# Tuning a minibinder against a Solanoideae lipid transfer family protein

The target is a Solanoideae protein annotated as a bifunctional inhibitor/plant lipid transfer protein/seed storage helical domain-containing protein. The sequence used here may be just one domain of it.

Target sequence: MAKILLTLFALTLILGQTNGAISCENDIFHLVRPCGAFVLSGDAKPFDECCVGLQSVAKMAAASQSDRKDICECIKYFEAFGFVKYEKAKQLPDLCHFTNFMPIEPNPDCS

Starting minibinder, 90 residues: SLEEIERATKHAKVLRMLELMAGMLEGEAHKALKKLRRRVKKAIEENPGAPGEEMLEMLKKITEEVKAEYPGVDPDTFEIAVKAMEKALL

The site on the target is largely hydrophobic, built from Phe29, Leu40, Phe78, Phe81 and Phe83. Charged residues such as Glu25, Arg33 and Lys85 accompany it, as does a polar loop running through Ser41, Gly42 and Asp43. The binder meets this surface with helices 1 and 4 and their neighboring loops. All structures and binding outcomes below are computational estimates, and none has been measured.

## 1. Arg16Tyr and Leu25Ser

Under Arg16Tyr and Leu25Ser, predicted affinity falls far below that of the starting design, which remains the current lead. In that design, binder Arg16 lies against target Phe81, and binder Leu25 against target Leu40. The variant has no reliable bound model. Serine may give up a useful hydrophobic contact, but either substitution could be responsible.

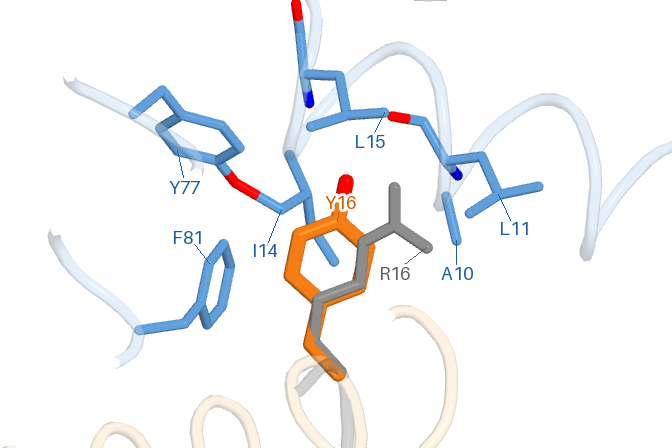
Arg16Tyr is laid onto the earlier pose near target Tyr77 and Phe81, with the old side chain gray, the new one orange and target residues blue. These views use one predicted model apiece and draw its polar contacts as dashes; some don't hold up in repeat predictions, and the text doesn't count them.

## 2. Met17Asn and Leu25Arg

The modelled affinity of the Met17Asn and Leu25Arg variant, set against the current lead, comes out far behind. Binder Met17 in helix 1 normally touches target Phe81 and Phe83. Both substitutions put polar groups where hydrophobic side chains met, a plausible cost, though the variant cannot be placed well enough to check.

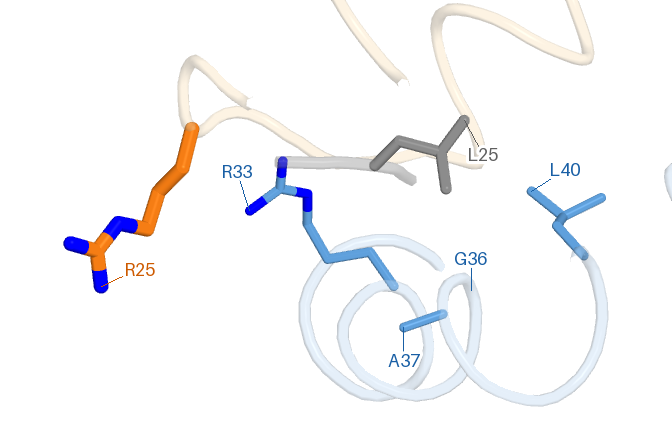
Leu25Arg is overlaid on the earlier pose beside target Arg33, Gly36, Ala37 and Leu40.

## 3. Leu25Phe

Consider Leu25Phe alone, which is predicted to worsen binding greatly. No convincing complex emerges. Since phenylalanine is also hydrophobic, I suspect that this loop position beside target Leu40 is sensitive to shape and cannot accommodate a rigid ring.

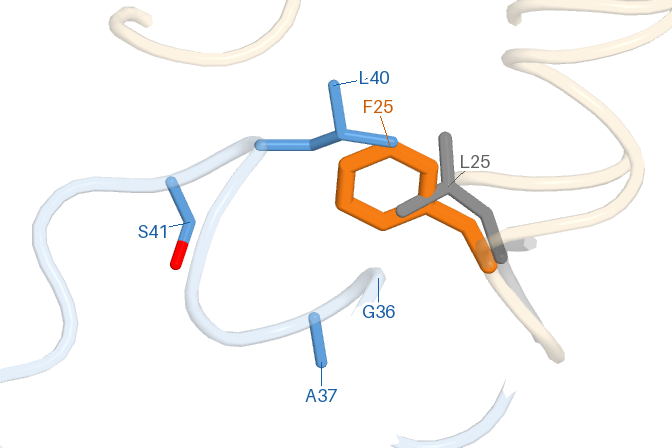
Leu25Phe is superimposed on the earlier pose near target Ala37, Leu40 and Ser41.

## 4. Ala88Leu

Swap in Ala88Leu and the design ends up a much stronger predicted binder. Alanine, near the end of helix 4, makes no consistent target contact, whereas leucine reaches target Phe81. Covering that ring probably explains the gain. Elsewhere, binder Met24 picks up target Leu40, while binder Lys13 loses its contacts with target Ala80 and Phe81. This variant becomes the current lead.

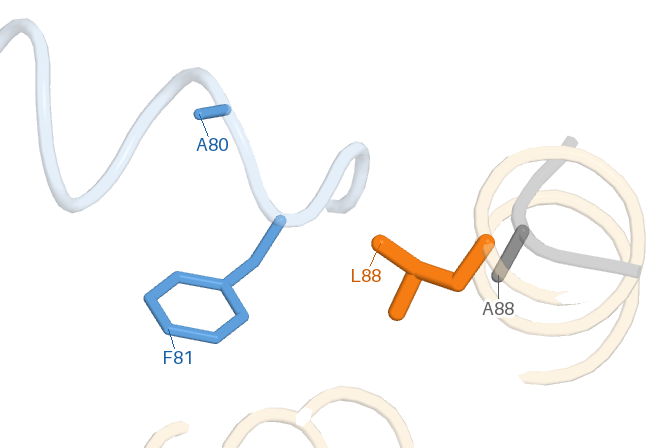
Ala88Leu is shown with target Ala80 and Phe81.

## 5. Asp74Thr and Ala84Gln

Under Asp74Thr and Ala84Gln, computed affinity drops sharply. In the current lead, binder Asp74 hydrogen bonds from its loop to the backbone of target Gly42, and binder Ala84 in helix 4 sits against target Gly82 and Phe83. A lost bond or crowding by glutamine could each hurt, but there is no dependable pose to distinguish them.

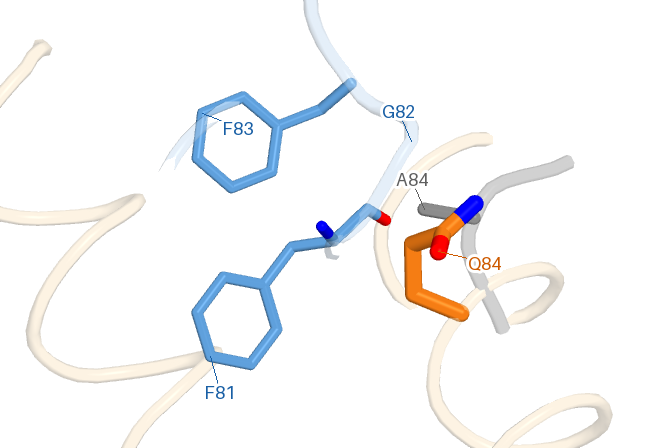
Ala84Gln appears beside target Phe81, Gly82 and Phe83.

## 6. Gly23Glu and Ile80Val

The predicted affinity of the Gly23Glu and Ile80Val variant comes out about even with the current lead. Binder Glu23 keeps the backbone hydrogen bond to target Arg33, adds a salt bridge to it and touches target Phe29. Binder Val80 retains isoleucine's target partners, Leu40, Phe83 and Lys85, although binder Ala84 loses target Phe83. Gains and losses may cancel, and neither substitution is kept.

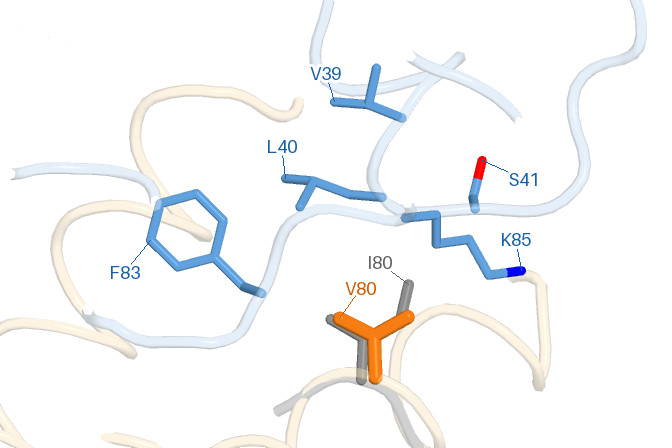
Ile80Val is drawn with target Leu40, Phe83 and Lys85.

## 7. Leu88Phe

Consider Leu88Phe, which is expected to weaken binding substantially. The new ring still meets target Phe81, but binder Met24 loses target Leu40 and binder Ala84 loses target Phe83. The bulkier residue may shift how the binder seats, at a cost that a new hydrogen bond from binder Lys87 to target Ala80 does not repay.

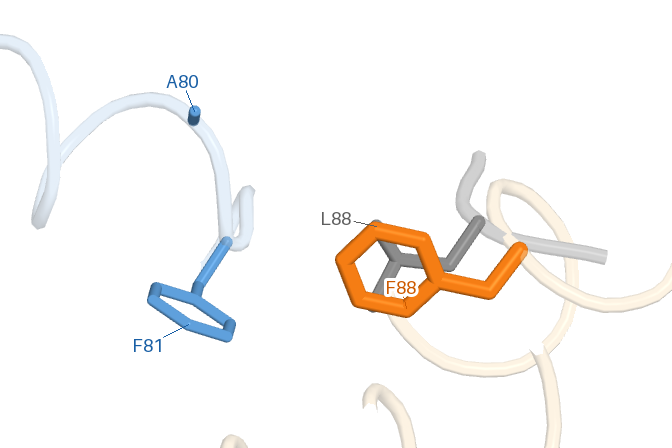
Leu88Phe is shown beside target Ala80 and Phe81.

## 8. Met24Ala and Asp74Ile

Swap in Met24Ala and Asp74Ile and the result is a far weaker predicted binder. Binder Met24 spans target Phe29, Arg33, Gly36, Leu40 and Phe83, a reach alanine cannot match. Isoleucine, meanwhile, cannot make aspartate's side-chain hydrogen bond. The variant's placement is uncertain, and the two effects cannot be separated.

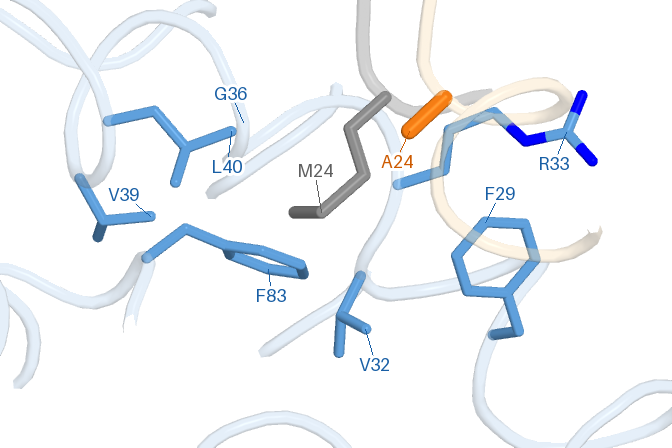
Met24Ala appears among target Phe29, Arg33, Gly36, Leu40 and Phe83.

## 9. Arg16Lys

Under Arg16Lys, the modelled affinity of this binder moves upward. Both side chains form a salt bridge from helix 1 to target Glu25 and rest on target Phe81, so the local contacts do not explain the gain. Binder Asp74 is no longer close to target Asp43, which might ease repulsion, but binder Glu19 now approaches target Glu25. Lys16 joins Leu88 in the current lead.

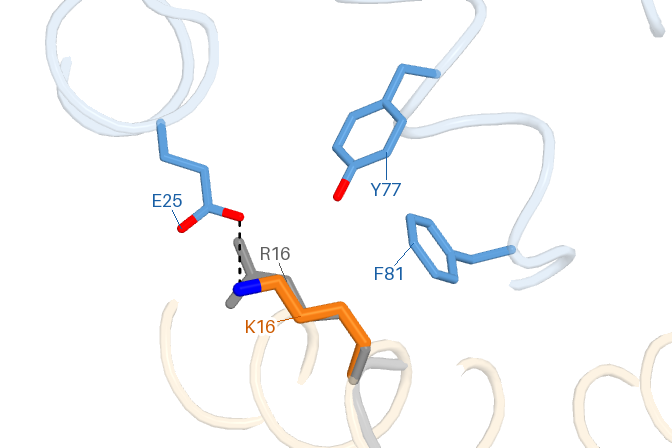
Arg16Lys is drawn with target Glu25, Tyr77 and Phe81.

## 10. Asp76Phe and Ala84Met

Set against the current lead, the Asp76Phe and Ala84Met variant comes out far behind in computed affinity. Binder Asp76 only grazes target Leu40 and Lys85, while binder Ala84 lies against target Gly82. The variant yields no trustworthy pose. Together with variant 5, this suggests limited room at position 84, although neither variant changes it alone.

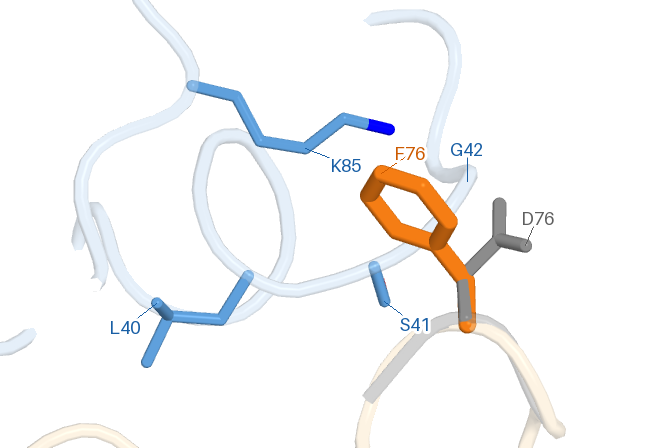
Asp76Phe is overlaid on the earlier pose near target Leu40, Ser41, Gly42 and Lys85.

## 11. Lys13Arg

Consider Lys13Arg, which leaves predicted binding about where it was. In the current lead's model, this helix 1 lysine touches target Phe81, whereas arginine only brushes target Ala80 and Phe81. The charge is preserved, and the contact seems to matter little. The current lead is unchanged.

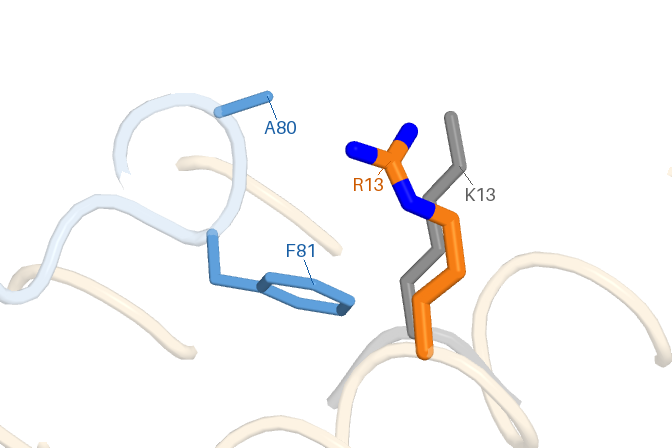
Lys13Arg is shown near target Ala80 and Phe81.

## 12. Glu26Arg and Asp76Glu

Swap in Glu26Arg and Asp76Glu and the design is expected to bind much like the current lead. Both original residues make only marginal contact. Binder Arg26 now forms a salt bridge with target Glu49, while binder Glu76 pairs with target Lys85 and hydrogen bonds to the target's Gly42 backbone. Such charge pairs may barely repay the cost of shedding water. Neither substitution is carried forward.

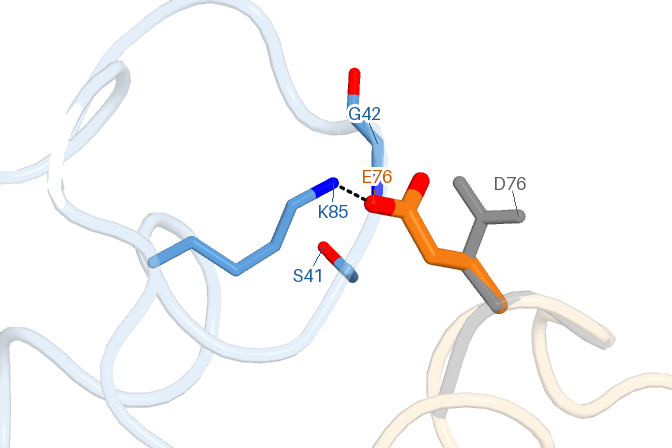
Asp76Glu appears with target Ser41, Gly42 and Lys85.

## 13. Gly23Pro

Under Gly23Pro, predicted affinity moves downward. Proline keeps the backbone hydrogen bond to target Arg33 and adds contact with target Phe29, so the contacts offer no clear cause. Strain in helix 1 is plausible, because proline restricts the backbone and lacks the amide hydrogen that glycine and glutamate both have.

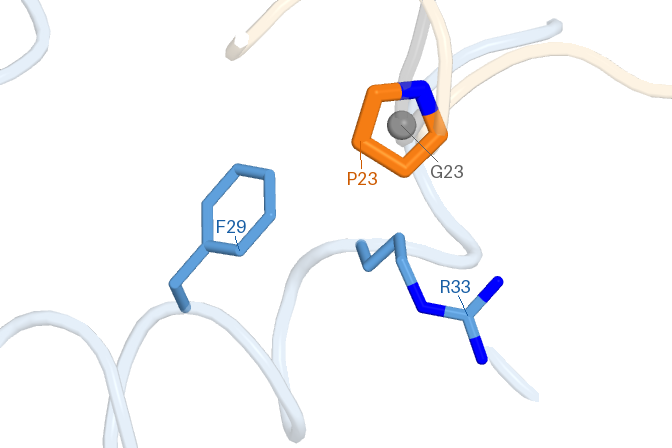
Gly23Pro is shown near target Phe29 and Arg33, with the old binder laid onto the new pose.

## 14. Lys13Arg and Asp76Ile

The computed affinity of the Lys13Arg and Asp76Ile variant comes out ahead of the current lead. Binder Arg13 again makes only glancing contact, while Ile76 in helix 4 settles against target Ser41, where aspartate scarcely engaged the target. Since Lys13Arg alone is neutral, isoleucine is the likelier contributor, perhaps through compact nonpolar packing. Both substitutions enter the current lead.

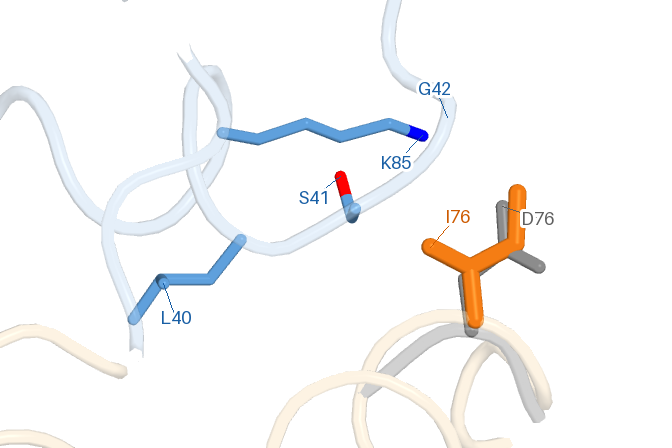
Asp76Ile is drawn with target Leu40, Ser41, Gly42 and Lys85.

## 15. Lys87Tyr

Consider Lys87Tyr, which greatly worsens modelled binding. This helix 4 lysine skims target Glu79, Ala80 and Gly82, and tyrosine skims only Ala80. Such light contacts do not account for so large a loss, though removing a positive charge near target Glu79 may contribute.

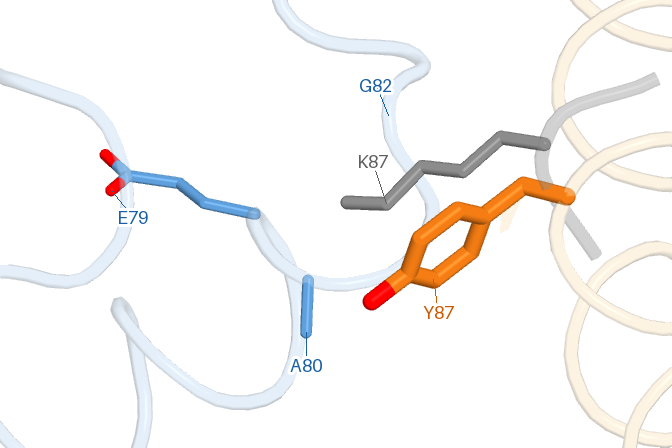
Lys87Tyr appears beside target Glu79, Ala80 and Gly82.

## 16. Glu26Ala

Swap in Glu26Ala and the design ends up a weaker predicted binder. In the current lead, this loop glutamate forms a salt bridge with target Arg33, while alanine finds no lasting partner. Arginine is tolerated in variant 12, where it makes a different bridge, so the position may benefit from either charge if it can pair.

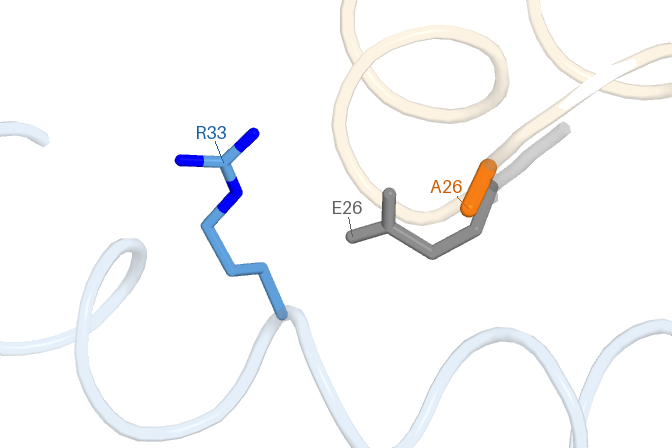
Glu26Ala is shown with target Arg33.

## 17. Leu88Lys

Under Leu88Lys, expected affinity falls steeply. Lysine still lies against target Phe81 and even adds a hydrogen bond to the backbone of target Ala80. Its flexible, charged side chain is probably a poorer cover for the ring than branched, nonpolar leucine.

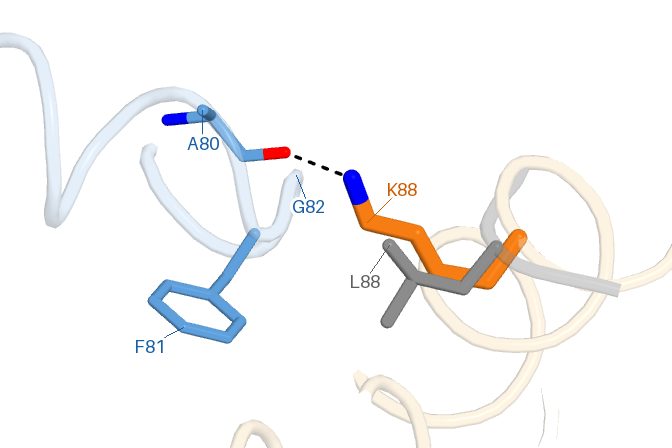
Leu88Lys is drawn with target Ala80, Phe81 and Gly82.

## What this target wants from a binder

The best design overall is variant 14, which carries Lys13Arg, Arg16Lys, Asp76Ile and Ala88Leu. It is predicted to bind far better than the start, with a confidently modelled interface.

Final sequence: SLEEIERATKHARVLKMLELMAGMLEGEAHKALKKLRRRVKKAIEENPGAPGEEMLEMLKKITEEVKAEYPGVDPITFEIAVKAMEKLLL

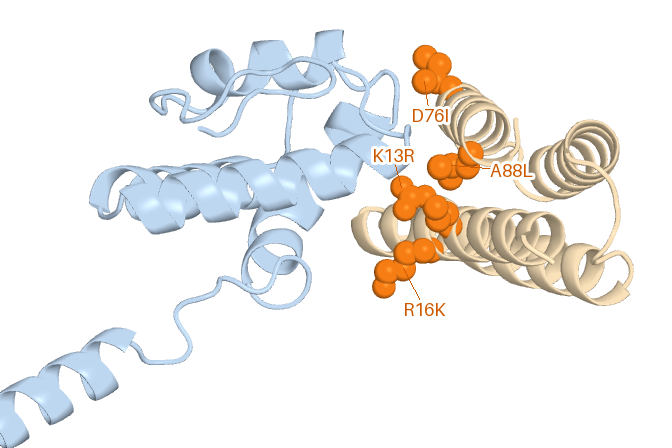
The final complex has the target in pale blue and the binder in pale orange, with side chains that differ from the start as orange spheres.

The predictions favor a nonpolar, largely aliphatic face over the target's phenylalanines and Leu40. Binder Met17, Leu20, Met21, Met24, Leu25, Ile80, Ala84 and Leu88 supply it, although Leu20 and Met21 are never varied. The clearest preferences are for leucine at position 88, where alanine, phenylalanine and lysine all fare much worse, and for leucine over phenylalanine at position 25.

Around that core, the models favor a binder with lysine at 16 near target Glu25, a salt-bridging residue at 26, lysine over tyrosine at 87 and probably isoleucine at 76. Keeping binder Ala84 small and retaining Met17, Met24 and Asp74 also looks prudent, though that evidence comes from paired substitutions. The predictions argue against proline at 23, aromatic rings in place of the leucines at 25 and 88, and trading hydrophobic packing for an extra polar contact.